Nanobody variants against quinol monooxygenase YgiN

Target, quinol monooxygenase YgiN: MPVAVIGQFRLPPERLTEARGAMERVVTATLGEAGCLAYSYAEDVLDPGLIRVSELWESRAHLAAHFAAPHMARWQEERAALGLTGRQVTAYELGAAEAL

Starting nanobody, numbered sequentially along the chain: DVQLVESGGGLVQAGGSLRLSCAASGFTFSRSYMYWGRQAPGKGREWVSGISSSGGSAAYASSVKGRFTISRDNAKNTLYLQMNNLKPEDTALYYCAKKRQTITEDDYWGQGTQVTVSS

Predicted complex (target, then binder):
């Protein structure tokens, strides 16, 4: 059962340029994980410092393995140092996909 | 139309080196995450290495880390994989891939280039 993750977190707006390297590293590594179909962080155009998170995984098991990955442990340390707050992510089990 | 054309494969002895190239067209290469995958005989596809659109970040499967180096030339729309200290278990069809843009698409990949490592 494929799983989507929709979420968000905040970084201080003045630190976004500094945080770009860390965000690129975790996204680049995550895209190589088994079962990772999509993984994206995006800045919200109306809310400086708000980062939107979009993910697609082949299964809950793949998502669970993601949380244990070494690059995620590194990201957790990096994001704490960068002042990340307000992290809120939710997983949704998906039915059939349809192109619109 | 997206096209990915791999080259540079061949037969090499263990311990040797090869450099793979992937010519890309039909999309904005400089804005795309790109990766190399491989498929060994009788096995499923395995992700090998990926690189951010700028080339500023790269990641590697544990089986190849320290031996393989991914790079890109955005001016030439070309992705590279430098493979050093090759081992028989690296024998596979190597393919260049572009990650999907939307949840309803599949990744795009080329036909691949064969790498065969003899012991």
């Amino acid at each position: 059962m494929p799983v989507a993750v929709i979420g968000q977190f905040r970084l201080p707006p003045e630190r976004l340029t500094e945080a770009r390297g860390a965000m690129e590293r975790v996204v680049t590594a995550t895209l190589g994980e088994a079962g990772c179909l999509a993984y994206s962080y995006a800045e919200d155009v109306l809310d400086p410092g708000l980062i939107r998170v979009s993910e697609l995984w082949e299964s809950r098991a793949h998502l669970a393995a993601h949380f244990a990955a070494p690059h995620m442990a590194r990201w957790q340390e990096e994001r704490a140092a960068l002042g990340l707050t307000g992290r809120q992510v939710t997983a949704y089990e998906l039915g059939a996909a349809e192109a619109l | 139309d997206v096209q990915l054309v791999e080259s540079g494969g061949g037969l090499v002895q263990a311990g040797g080196s090869l450099r793979l190239s992937c010519a890309a067209s039909g999309f904005t290469f400089s804005r795309s995450y790109m990766y190399w995958g491989r498929q060994a005989p009788g096995k499923g596809r395995e992700w090998v290495s990926g690189i951010s659109s700028s080339g500023g970040s790269a990641a590697y499967a544990s089986s190849v880390k320290g031996r393989f180096t991914i790079s890109r030339d955005n001016a030439k729309n070309t992705l590279y994989l430098q493979m050093n200290n090759l081992k028989p278990e690296d024998t596979a069809l190597y393919y260049c891939a572009k990650k999907r843009q939307t949840i309803t698409e599949d990744d795009y990949w080329g036909q691949g280039t064969q790498v065969t490592v003899s012991s």

Every structure and binding effect described here was computed rather than measured.

Scored A59F. Predicted verdict: a large loss. In the starting design, the first template, CDR2 residue A59 lay against target helix residues T28 and A29. The variant could not be placed reliably, suggesting that a phenyl ring needs more room than this spot offers.

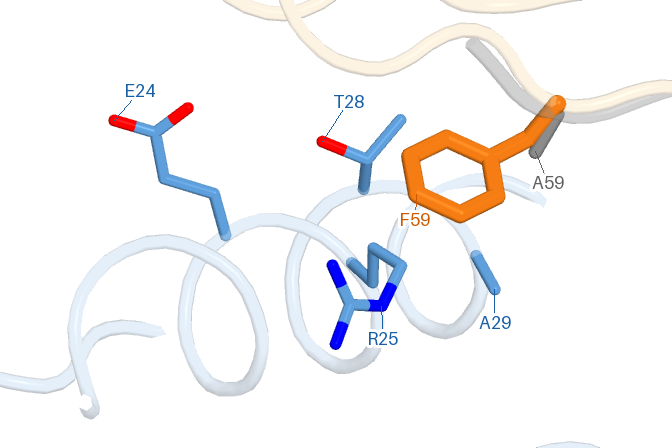
A59F laid onto the template's pose, with the old side chain gray, the new one orange and target E24, R25, T28 and A29 blue. In every panel, a dashed line is a polar contact in that particular model; some don't hold up in repeat predictions, and the text doesn't count them.

Variant Y33D, scored against the target: a large loss in predicted affinity. The CDR1 tyrosine had covered target T28 and L31, and no dependable pose emerged without it. A short, charged aspartate probably cannot replace a ring on this partly nonpolar surface.

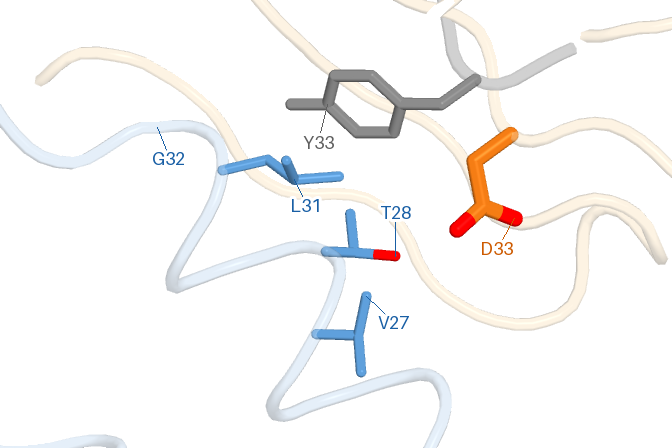
Y33D beside target V27, T28, L31 and G32.

With G50S in place, modelled binding was far weaker than for the template. G50, in CDR2, had only grazed target T28, yet adding even a small side chain left the binding mode uncertain. Glycine may be what lets the helix approach closely.

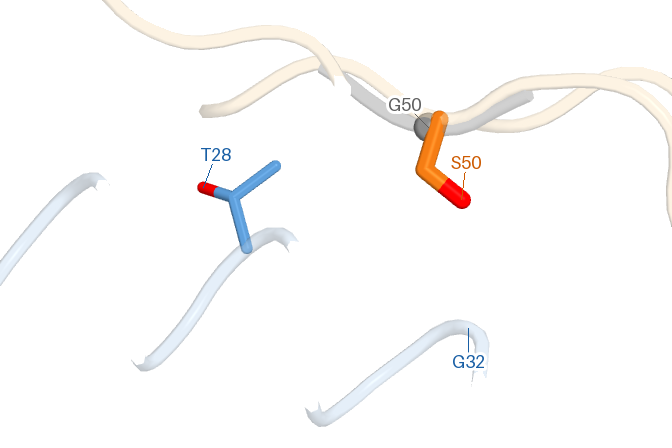
G50S with target T28 and G32.

Evaluated G50D. This binder was predicted to bind far more weakly than the template. Like serine, aspartate gave no trustworthy pose. Crowding near target T28 would explain both results, perhaps compounded here by burial of a charge.

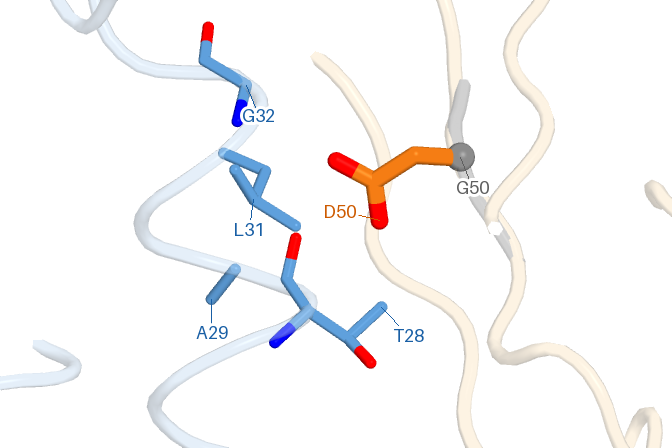
G50D laid onto the template's pose, near target T28, A29, L31 and G32.

The binder with Y33N was a much weaker predicted hit than the template. The ring's contacts with target T28 and L31 gave way to an unresolved interface. Since neutral asparagine also fared badly, the missing ring seemed a likelier cause at this position than aspartate's charge.

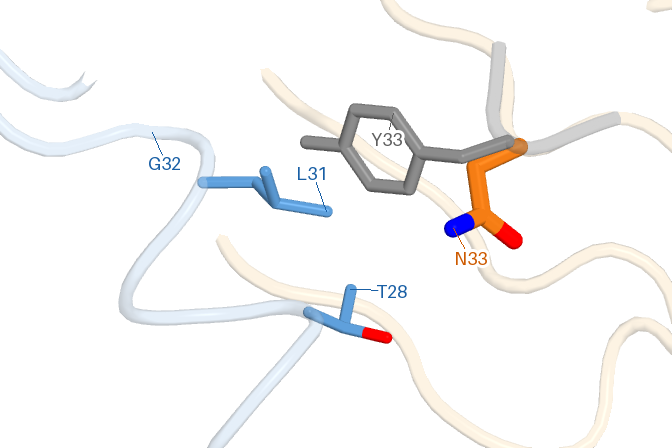
Y33N with target T28, L31 and G32.

Computed affinity for S57A: an improvement over the template. In CDR2, alanine rested on target E24, R25 and T28 just as serine had. A methyl group may suit their nonpolar portions better than a hydroxyl that must shed water. In CDR3, T104 picked up target A97, while R100 lost its hydrogen bond to the target L37 backbone. This variant became the template.

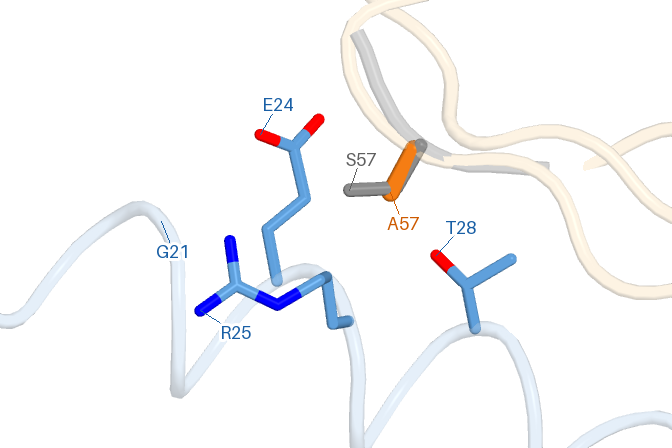
S57A against target G21, E24, R25 and T28.

Scored I103L. Predicted verdict: neutral. The CDR3 isoleucine had touched target strand residues L37 and L56, and leucine kept only L56. Binder R100 regained its bond to the target L37 backbone, while binder T104 left target A97. These changes may have offset each other, and I103 was retained.

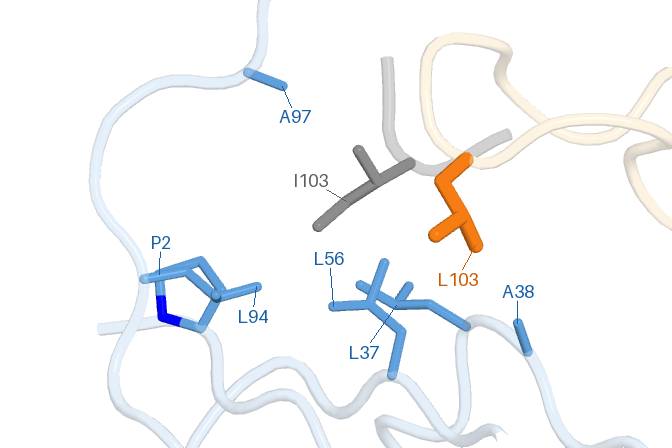
I103L among target P2, L37, A38, L56, L94 and A97.

Variant G50H with A59M, scored against the target: a steep drop in predicted affinity. Two small binder residues facing the helix around target T28 and A29 became bulky, and no credible complex resulted. This fitted the crowding inferred earlier, though the two effects could not be separated.

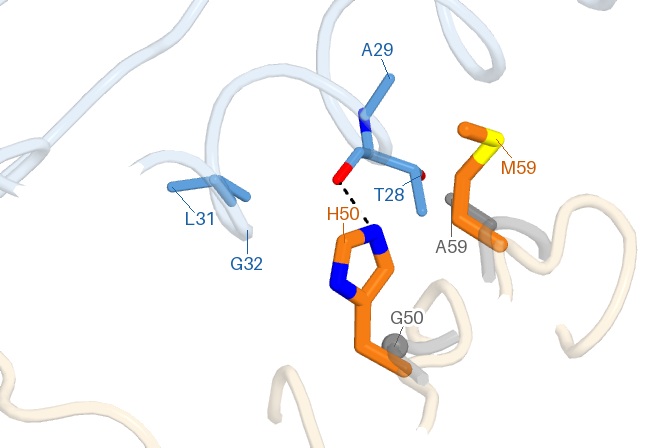
G50H and A59M with target T28, A29, L31 and G32.

With S52L in place, binding was expected to be far weaker than for the template. S52, in CDR2, had sat against target E24 and hydrogen-bonded to it. The variant had no settled pose, plausibly because leucine adds bulk and offers the carboxylate no side-chain donor.

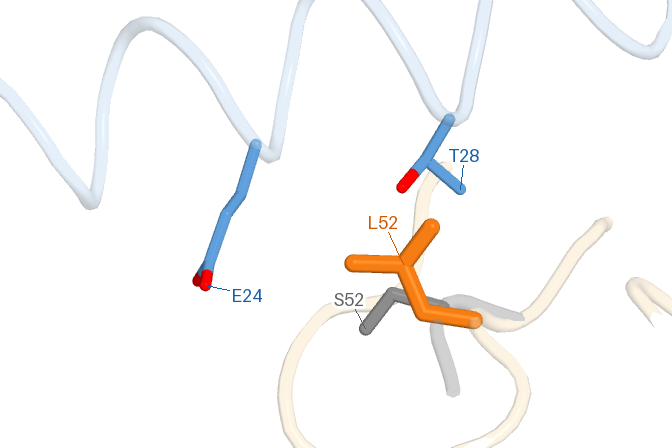
S52L beside target E24 and T28.

Evaluated S54T with R100H. This binder was predicted to bind more weakly than the template. In CDR2, S54 had hydrogen-bonded to target E24, which threonine merely brushed. Histidine did not keep arginine's contact with target L37. Binder Y33 also lost target T28, and binder K99 lost its bond to the target C36 backbone. Either mutation could have loosened the interface.

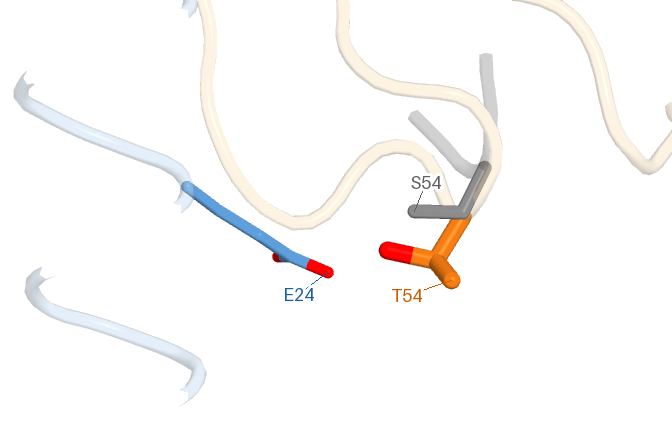
S54T with target E24.

The binder with K99S and R100Y was a far weaker computed hit than the template. K99, in CDR3, had leaned on target L31 and hydrogen-bonded to the L31 and C36 backbones, while binder R100 met target L37. Neither replacement held a lasting contact. The nanobody shifted, parting its Y33 from target T28 and its S52 from target E24. Serine was probably too short to stand in for lysine, though tyrosine may have contributed.

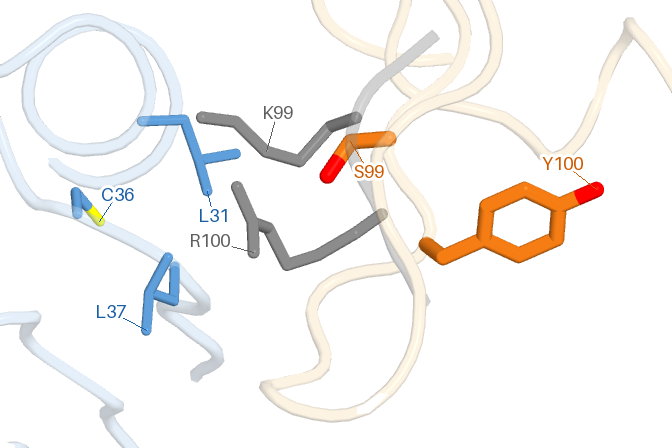
K99S and R100Y near target L31, C36 and L37.

Computed affinity for G56R with K99M: a decline from the template. In CDR2, arginine formed a salt bridge with target E24, which glycine had hardly reached. Methionine stayed against target L31 but lost lysine's hydrogen bonds to the target backbone. That loss may have outweighed the salt bridge, although neither mutation was tested alone.

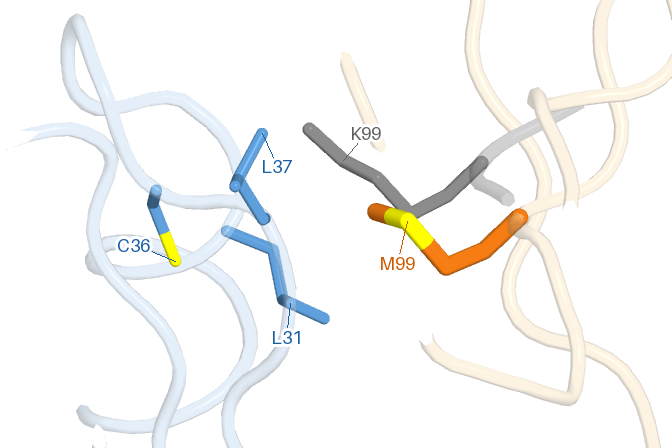
K99M with target L31, C36 and L37.

Scored A59E with K99G. Predicted verdict: a large loss. No pose was reliable enough to read. Glutamate put size and charge where alanine had fitted against target T28 and A29, and glycine removed the amine that reached the target L31 and C36 backbones. Either might have been enough.

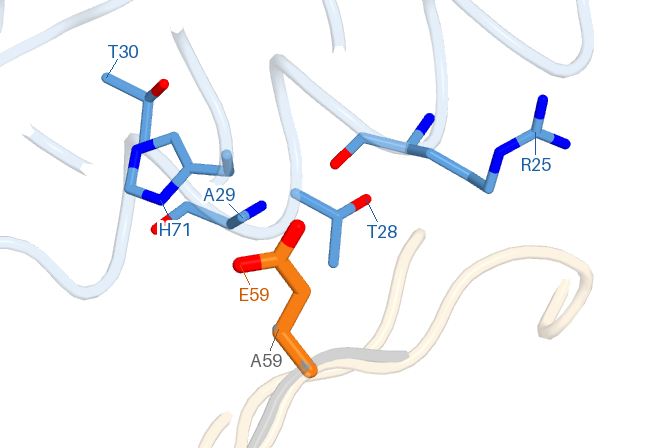
A59E laid onto the template's pose, near target R25, T28, A29, T30 and H71.

Variant S52Q with A57W, scored against the target: a large fall in modelled affinity. Serine had bonded to target E24, and alanine had nestled against target E24, R25 and T28. The variant's placement was uncertain, possibly because the larger side chains held CDR2 off the helix.

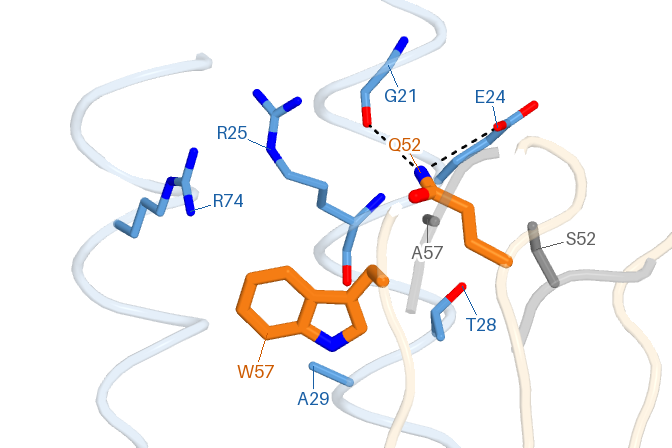
A57W and S52Q among target G21, E24, R25, T28, A29 and R74.

With R100E and T104L in place, predicted binding was far stronger than for the template. Threonine had touched only target A97, whereas leucine lay along loop residues A97, E98 and A99. Glutamate kept little of arginine's contact with target L37, and binder I103 left target L56. Binder Q101, however, now settled against target L31 and A38 and hydrogen-bonded to the Y39 backbone. Wider loop coverage and a rearranged CDR3 could explain the gain, which belonged to the pair. Both mutations joined S57A in the template.

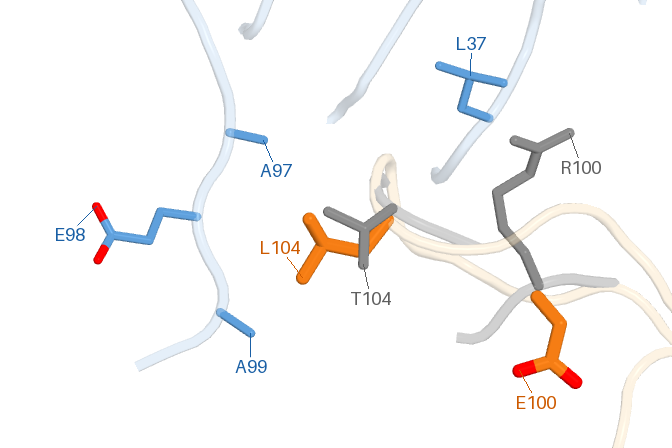
T104L and R100E with target L37, A97, E98 and A99.

Evaluated I103L with D106P. This binder was predicted to bind about as strongly as the template. Isoleucine had by now touched only target P2, and leucine added L37, L56 and A97. Binder K99 recovered its packing and backbone bond with target L31, while CDR3 position 106 had no stable partner before or after. The added contacts did not explain the flat result, and neither mutation was kept.

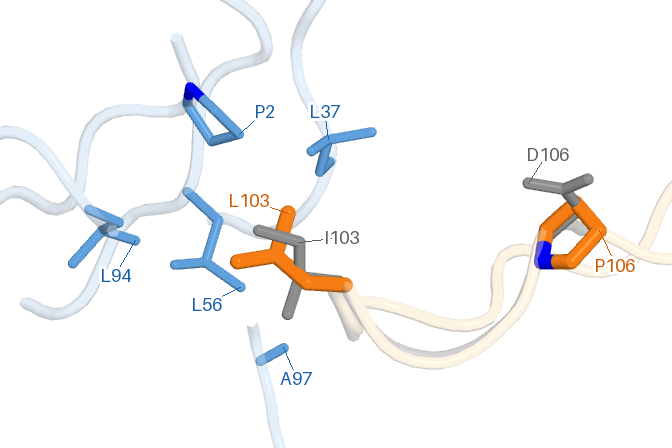
I103L and D106P with target P2, L37, L56, L94 and A97.

The binder with A57P and Q101L was a much weaker predicted hit than the template. No convincing pose remained. Proline may have distorted CDR2 where alanine met target E24, R25 and T28, and a leucine side chain could not reproduce glutamine's bond to the target Y39 backbone. Each mutation's share was unknown.

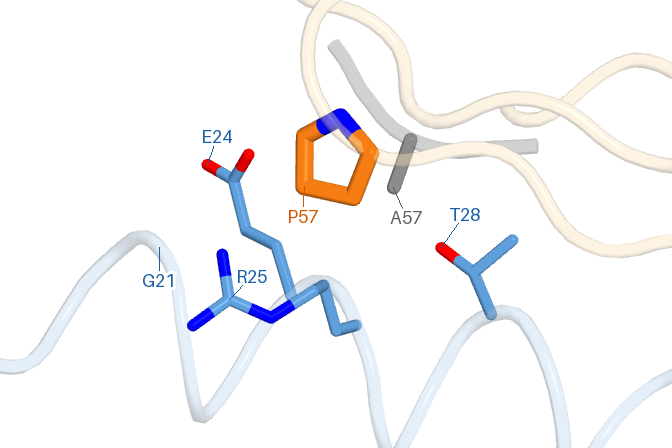
A57P beside target G21, E24, R25 and T28.

Computed affinity for Y33F with L104H: a decline from the template. Phenylalanine still covered target T28 and L31 but lacked the hydrogen bond that tyrosine made to the T28 backbone in this template. Histidine touched target A97, E98 and A99, as leucine had. The missing hydroxyl, the more polar residue at 104, or both may have been responsible.

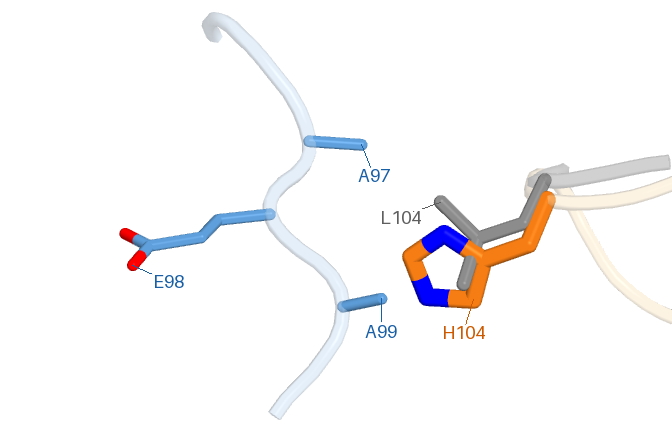
L104H along target A97, E98 and A99.

The best design carried S57A, R100E and T104L and was predicted to bind far more strongly than the starting nanobody.

Final sequence: DVQLVESGGGLVQAGGSLRLSCAASGFTFSRSYMYWGRQAPGKGREWVSGISSSGGAAAYASSVKGRFTISRDNAKNTLYLQMNNLKPEDTALYYCAKKEQTILEDDYWGQGTQVTVSS

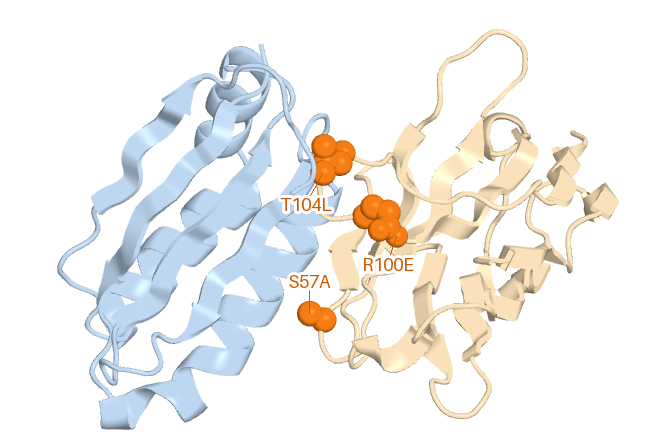
The final complex, with the target pale blue, the binder pale orange and the S57A, R100E and T104L side chains as orange spheres.

Against the target helix from E24 to G32, the predictions favored a compact CDR2: glycine at binder position 50, alanines at 57 and 59, and serines at 52 and 54 to hydrogen-bond with target E24. Beside these, they favored tyrosine at binder position 33, with its ring on target T28 and L31 and a hydrogen bond to the T28 backbone. Framework W47 rested on target G32 but was never varied.

In CDR3, the favored design offered side-chain donors, K99 and Q101, to the backbones of target C36 and Y39. It paired E100 with a nonpolar L104, which lay along target A97 to A99, and binder position 103 accepted either isoleucine or leucine. The predictions argued against enlarging binder positions 50, 52 and 59 and against short polar residues at 33. Less directly, since the evidence came from paired mutations, they also argued against tryptophan or proline at 57 and against giving up the long donors at 99 and 101.